# Reading a Sheet-Like Interface on an Antibiotic Biosynthesis Monooxygenase

## The target and its site

The target is an antibiotic biosynthesis monooxygenase from Crocinitomicaceae; the sequence shown may be one domain of it. The binder is a 65-residue minibinder with a helical segment and four strands. All structures here are computed models, and whether a change helps, hurts or leaves binding alone was also judged by computation, not by experiment.

Target sequence: MSITRIVKMSFKPEHAAAFEAYFLTIKSKVAGQPGCRGVKLLKEKGETGVFFTYSQWDSEVDLNNYRHTETFGQIWPTVKNWFADKAGAWTVEEM

Starting binder sequence: MEYTDEEVLKIMEEIAKEEGSTVSKVRKLRAKDDNGKEGIAFLFYVGDDLYLIMFDDNNQRILKA

Here is the predicted structure of the unmutated complex.
Amino acid sequence: MSITRIVKMSFKPEHAAAFEAYFLTIKSKVAGQPGCRGVKLLKEKGETGVFFTYSQWDSEVDLNNYRHTETFGQIWPTVKNWFADKAGAWTVEEM
Amino acid sequence: MEYTDEEVLKIMEEIAKEEGSTVSKVRKLRAKDDNGKEGIAFLFYVGDDLYLIMFDDNNQRILKA
């Protein structure tokens, strides 16, 4: 069953631009993961330092497999160093 | 935080007016976090730009791709 995932990340002002630039370098690595149908970055209006990623996966198994890869293992600790607040994550379905 | 779909649609229309464009392709989404807590999100376009409105605890967040 396909799944859509949203991840909220909040950054201090001094790290928001760094995260946005970093996302450009890693977007294709995430989108190229087995079962990934794409990933988008959304930026909160008003320069708040809040971003969401929106990604689609062929299955929850594929998403979980990605979370155990070397790719994820490098990305997540890197961005976590820049957080201003705890991240949030949701699985979404169309109503 | 309580809202109605009509109230959220007005927010979308205000954004579209500011941008000189129109709202399209509105999708209402149910979001569930890892603890099973549910929320509501709306995905839509203003012109060619993708937007998300997410309700996160006490915050209404408006995001643009």

The target's site is built mostly from strands. One stretch, Ala89 to Met95, offers Trp90 and the acids Glu93 and Glu94. Another, Lys40 to Lys45, mixes lysines with Leu42 and Glu44. Between them lie Phe52 and Lys8. In the starting model, the binder's first strand pairs with the Trp90 stretch through backbone hydrogen bonds, and its fourth strand pairs with the Lys43 stretch in the same way. What should the side chains around that framework be?

## The first strand and the acidic edge

What happens if two neighbors in the binder's first strand are cut back to alanine, as L29A/R30A?

Prediction: this candidate is predicted to weaken binding greatly, and the starting design remains the current lead. Before the change, Leu29 packs on the target's Glu94, while Arg30 forms a salt bridge with Glu93 and rests against Met95. The new model is too uncertain to read contacts from. Losing a positive charge beside an acid is a plausible part of the cost.

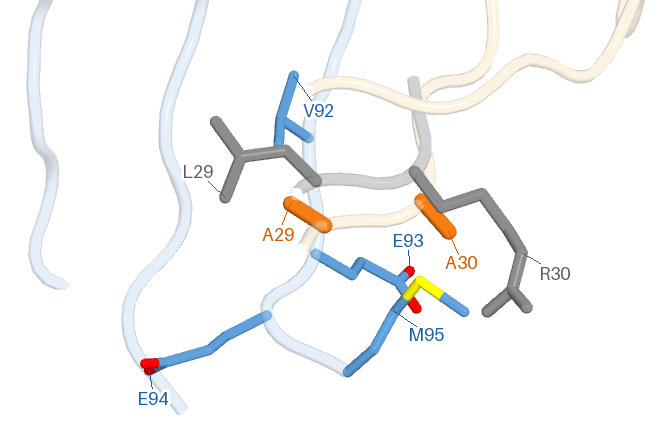
Close-up of L29A and R30A near target residues Val92, Glu93, Glu94 and Met95, with the old side chains gray, the new ones orange and the target blue. Here and below, any dashes link polar atoms that lie close in one sampled model; the discussion ignores those that don't recur across predictions.

Now take K32E in the first strand with D56E in the third. Does one new acid, plus one lengthened acid, matter?

Prediction: computed binding goes up, and K32E/D56E becomes part of the current lead. Yet the listed contacts hardly move. Residue 32 still uses its backbone to hydrogen-bond with Thr91, and Glu56 keeps Asp56's salt bridge with Lys8 and its packing on Trp90. The contacts do not explain the gain.

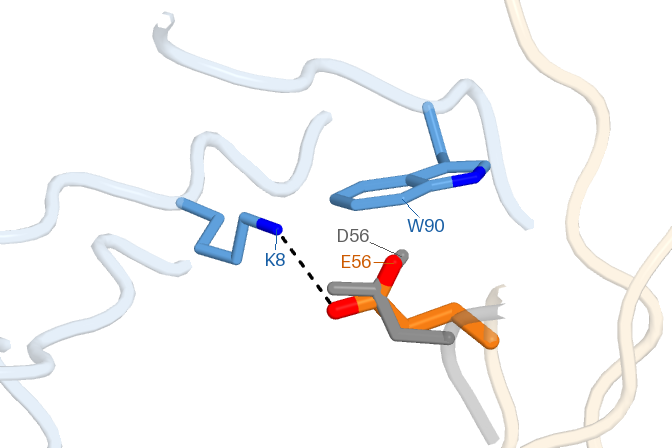
Close-up of D56E near target residues Lys8 and Trp90.

Can charge replace grease at two places, with L29K in the first strand and L50D in the third?

Prediction: the pair is predicted to weaken binding, so the current lead stands. Both newcomers find partners: Lys29 forms a salt bridge with Glu94 while still packing on Val92, and Asp50 pairs with Lys40, which Leu50 had packed against. But the binder's Arg27 loses its contacts with Glu94, and Lys28 loses its backbone hydrogen bond with Met95. Perhaps Lys29 competes with Arg27 for the same acid.

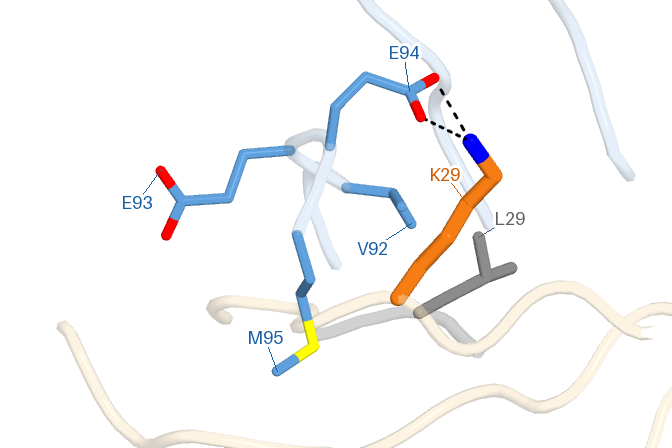
Close-up of L29K near target residues Val92, Glu93, Glu94 and Met95.

## The aromatic patch, the helix and the second strand

What do G39A, in the second strand, and M54F, in the third, do together?

Prediction: computed binding goes up, and the current lead now includes G39A/M54F. Phe54 packs on Phe52 and Trp90, just as Met54 did, and Ala39 adds a slight touch on Trp90. Glu56 gives up its packing on Lys8 but not its salt bridge. An aromatic side chain is a natural match for an aromatic patch, though the two mutations were not separated.

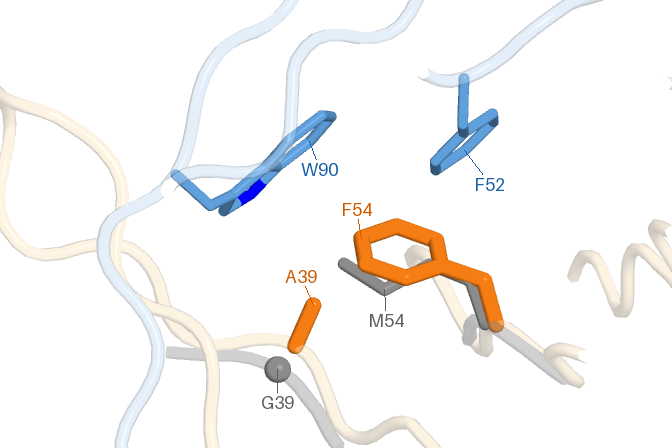
Close-up of G39A and M54F near target residues Phe52 and Trp90.

Turn to the helix. What follows from M12L/E18S?

Prediction: this candidate is predicted to strengthen binding, and both mutations join the current lead. Residue 12 has no steady target contact before or after. Glu18 had a salt bridge with Lys45 that Ser18 cannot make, but the neighboring Glu19 takes up that partner. The charge pairing therefore moves rather than vanishes, which may explain why nothing is lost, but not why binding improves.

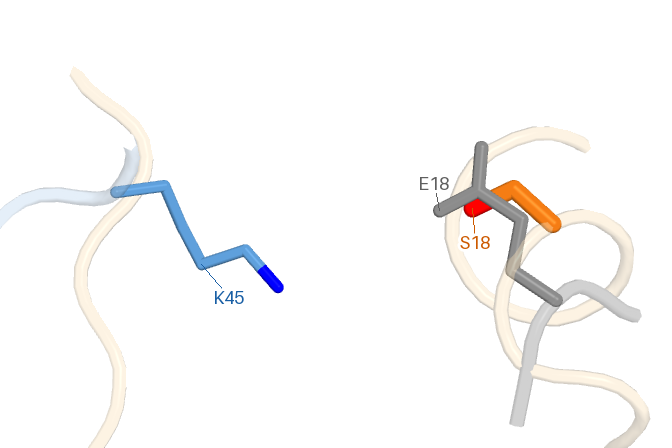
Close-up of E18S near target residue Lys45.

Would R27K in the first strand and I40W in the second shift the balance?

Prediction: computed binding stays about level, and the current lead is kept. Lys27 preserves both the packing and the salt bridge with Glu94. Trp40 packs on Met95, which Ile40 only grazed, but Arg30 loses its salt bridge with Glu93. A gain in packing may be offsetting a loss in charge pairing.

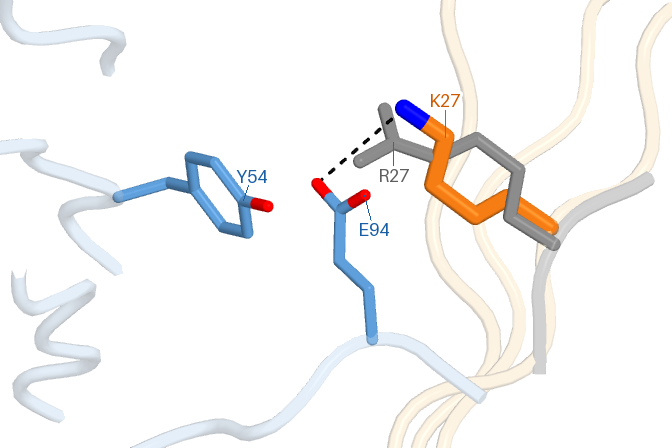
Close-up of R27K near target residues Tyr54 and Glu94.

## Back across the first strand

What if residue 32 becomes greasy and residue 51, in the third strand, becomes positive, as E32L/Y51R?

Prediction: the candidate is predicted to weaken binding by a wide margin, and the current lead is unchanged. Leu32 keeps the backbone hydrogen bond with Thr91. Tyr51 had lightly touched Leu42 and Lys45; Arg51 instead sits near Lys45 with the same charge, and Ala65 loses its packing on Leu42. Repulsion between the positive charges is a likely contributor, though E32L may share the blame.

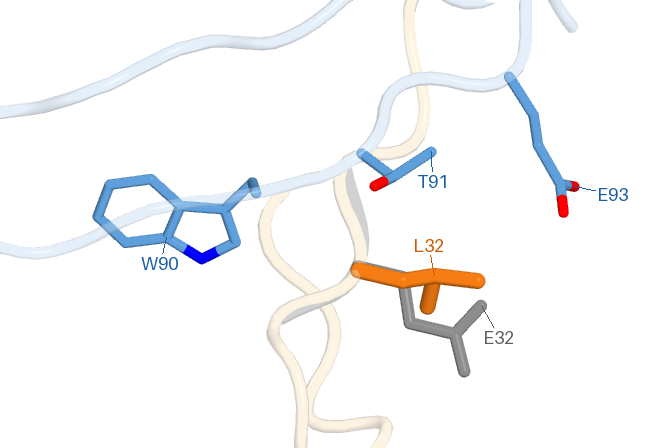
Close-up of E32L near target residues Trp90, Thr91 and Glu93.

How much does a small trim matter? Try L29V, with Q60A in the fourth strand.

Prediction: computed binding goes down sharply, so the current lead holds. Val29 still packs on Val92 but no longer reaches Glu94, and Arg27 loses its packing there too. Ala65 also leaves Leu42. Ile40 gains packing on Met95 and Phe54 on Ile6, while residue 60 has no steady contact in either version. The smaller side chain probably covers less of this edge.

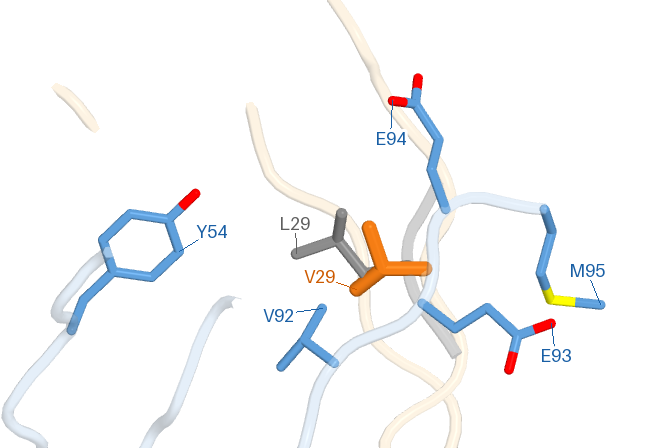
Close-up of L29V near target residues Tyr54, Val92, Glu93, Glu94 and Met95.

Tryptophan returns at position 40, this time beside a helix change: what does I11M/I40W do?

Prediction: there is no clear change in computed binding, and the current lead stays. Residue 11 has no steady target contact either way. Trp40 again packs on Met95, and Arg30 again loses its salt bridge with Glu93. As before, the two effects may roughly cancel.

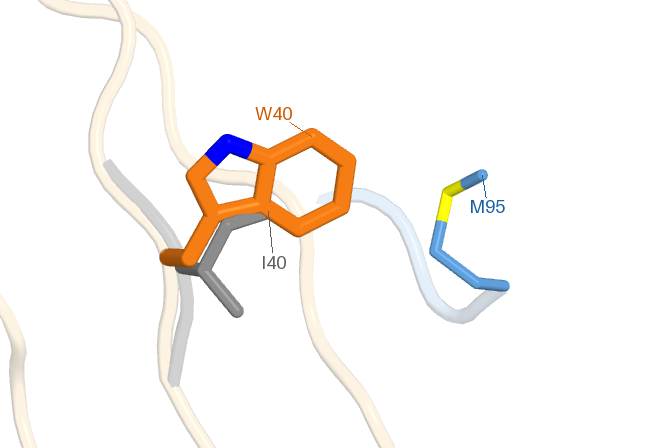
Close-up of I40W near target residue Met95.

What if the charge at position 30 is reversed while the nearby loop gains an aromatic, as R30E/D34Y?

Prediction: the pair is predicted to weaken binding severely, and the current lead remains. The binder also settles in a different pose. Arg30 had paired with Glu93; Glu30 now forms a salt bridge with Lys45 and a backbone hydrogen bond with Lys43. Asp34's salt bridge with Arg5 gives way to Tyr34 packing on the target's Lys27. A negative charge would be poorly placed beside Glu93, which may be why the old arrangement is abandoned.

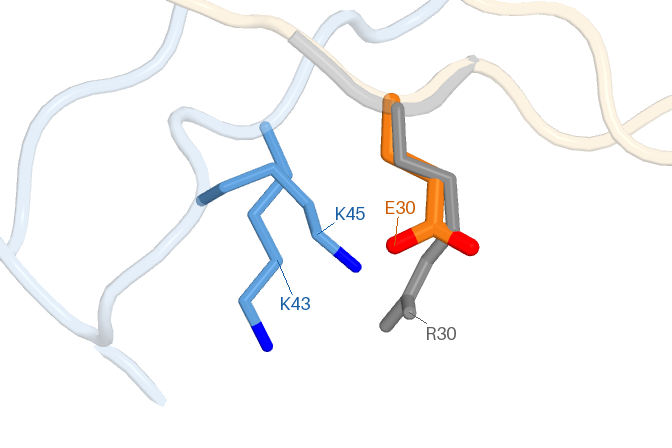
Close-up of R30E, with the old binder laid onto the new pose, near target residues Lys43 and Lys45.

## The fourth strand and the tail

Can the fourth strand lose a charge and some bulk at once, with R61L/L63A?

Prediction: computed binding is essentially unchanged, and the current lead is retained. Arg61 had a salt bridge with Glu44 but sat close to the like-charged Lys8. Leu61 loses that salt bridge and packs on Lys8, Glu44 and Phe52. Ala63 keeps Leu42, Lys43 and Phe52 but drops Glu44 and Phe51. Elsewhere, Phe54 gains Ile6 and Glu56 loses Trp90. Relief from the like charge may help pay for the lost salt bridge.

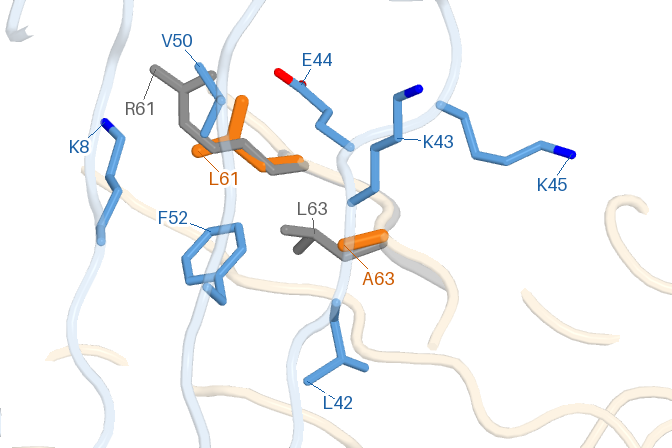
Close-up of R61L and L63A near target residues Lys8, Leu42, Lys43, Glu44, Lys45, Val50 and Phe52.

Lysine has been tried at position 27. What about leucine, with Y51V alongside?

Prediction: R27L/Y51V is predicted to weaken binding heavily, leaving the current lead in place. Arg27 had packed on Glu94 and paired with its charge; the new model is too uncertain to show what replaces this. Leucine cannot form that salt bridge, whereas lysine could, so the missing charge is a reasonable suspect.

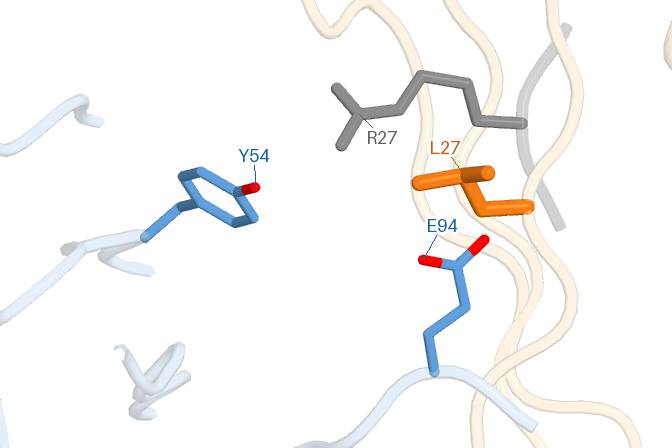
Close-up of R27L near target residues Tyr54 and Glu94.

Do larger aromatics help, with D33W in the first strand and A65Y at the tail?

Prediction: computed binding falls a long way, and the current lead survives. Oddly, contacts increase: Trp33 packs on Gly88 as well as Trp90, Tyr65 on Lys40 as well as Leu42, and Phe54 gains Ile6. The contacts do not explain the loss; they show only that more touching need not mean a better design.

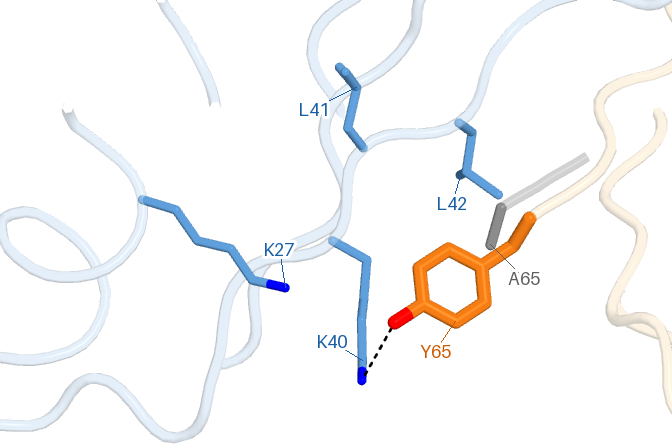
Close-up of A65Y near target residues Lys27, Lys40, Leu41 and Leu42.

What if methionine returns at position 54 while the fourth strand takes a tyrosine, as F54M/L63Y?

Prediction: this candidate is predicted to weaken binding strongly, and the current lead is untouched. Met54 keeps Trp90 but loses Phe52. Tyr63 gains a hydrogen bond to Glu44 but gives up Leu42, Lys43 and Phe51. Glu56 loses its salt bridge with Lys8, and Arg61 its packing on Val50 and Phe52, while Arg27 gains a hydrogen bond to the target's Tyr54. The lost nonpolar packing probably outweighs the new polar contacts.

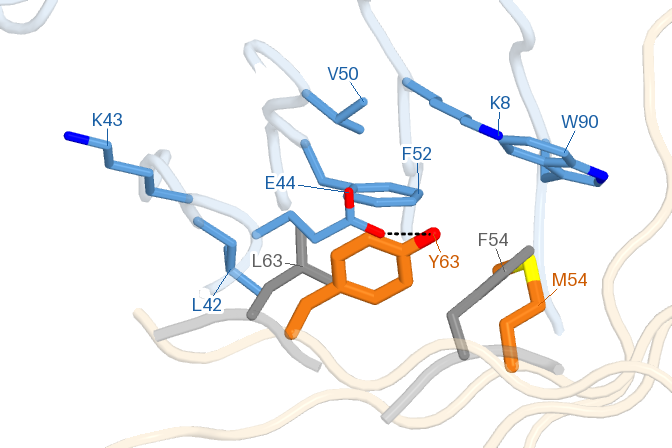
Close-up of F54M and L63Y near target residues Lys8, Leu42, Lys43, Glu44, Val50, Phe52 and Trp90.

Is a small polar residue enough at position 30? Consider R30T/K64Y.

Prediction: computed binding goes down by a large amount, and the current lead stays. Thr30 keeps the backbone hydrogen bond with Glu93 and the packing on Met95, but not the salt bridge. Tyr64 keeps its backbone bond with Lys43 and adds packing on Lys43 and Lys45. Asp34 loses Arg5, and Ala65 loses Leu42. Uncharged threonine cannot answer Glu93's charge, a likely part of the cost.

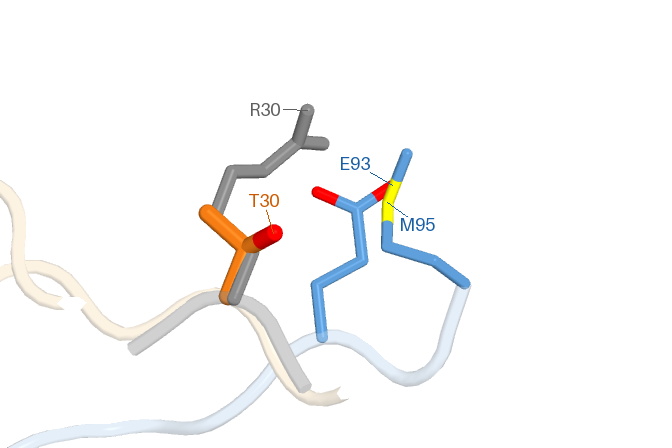
Close-up of R30T near target residues Glu93 and Met95.

Finally, do two charge-preserving swaps, D34E/K64R, make a difference?

Prediction: binding is predicted to hold steady, and the current lead does not change. Glu34 loses Asp34's salt bridge with Arg5 and only brushes Ala89. Arg64 keeps the backbone hydrogen bond with Lys43. The Arg5 salt bridge may therefore contribute little, unless K64R compensates.

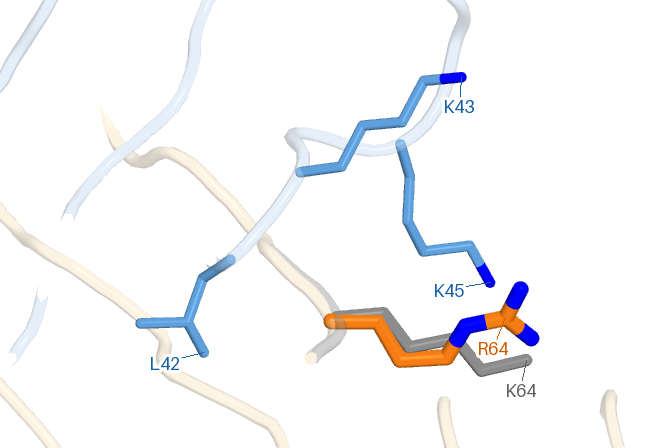
Close-up of K64R near target residues Leu42, Lys43 and Lys45.

## The best design

The overall best is the lead carrying K32E/D56E, G39A/M54F and M12L/E18S, and its binding is predicted to be much stronger than the starting design's.

Final binder sequence: MEYTDEEVLKILEEIAKSEGSTVSKVRKLRAEDDNGKEAIAFLFYVGDDLYLIFFEDNNQRILKA

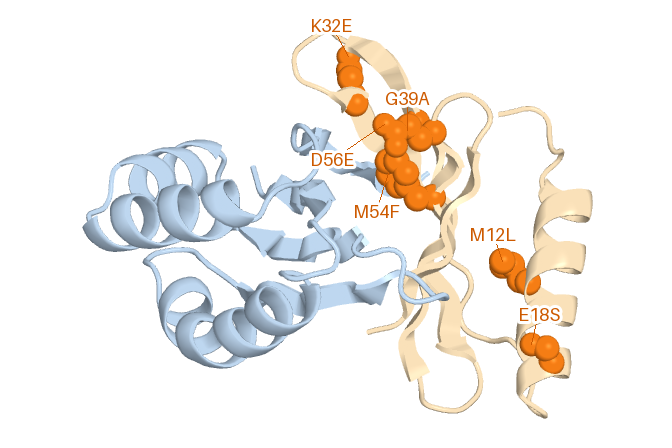
The whole final complex, with the target pale blue, the binder pale orange and the side chains that differ from the start shown as orange spheres.

## What this target wants from a binder

The predictions favor a first strand that meets the acidic edge with positive charge. Position 27 should be basic: lysine holds level in company with I40W, while leucine fares badly in company with Y51V. Position 30 favors arginine; alanine, glutamate and threonine all accompany large losses, though never alone. Position 29 favors leucine, since alanine, valine and lysine each appear in weaker candidates.

In the middle, position 54 favors phenylalanine against Phe52 and Trp90, and position 56 suits an acid facing Lys8. Position 40 tolerates tryptophan without a clear gain.

The fourth strand should keep its backbone pairing with the Lys43 stretch. Its side chains at 61 and 63 can become leucine and alanine together at little predicted cost, but tyrosine at 63 is a risk. It is also wise to avoid a positive charge at 51 near Lys45, and bulky aromatics at 33 and 65 together. Because every candidate paired two mutations, these remain leanings, best tested one change at a time.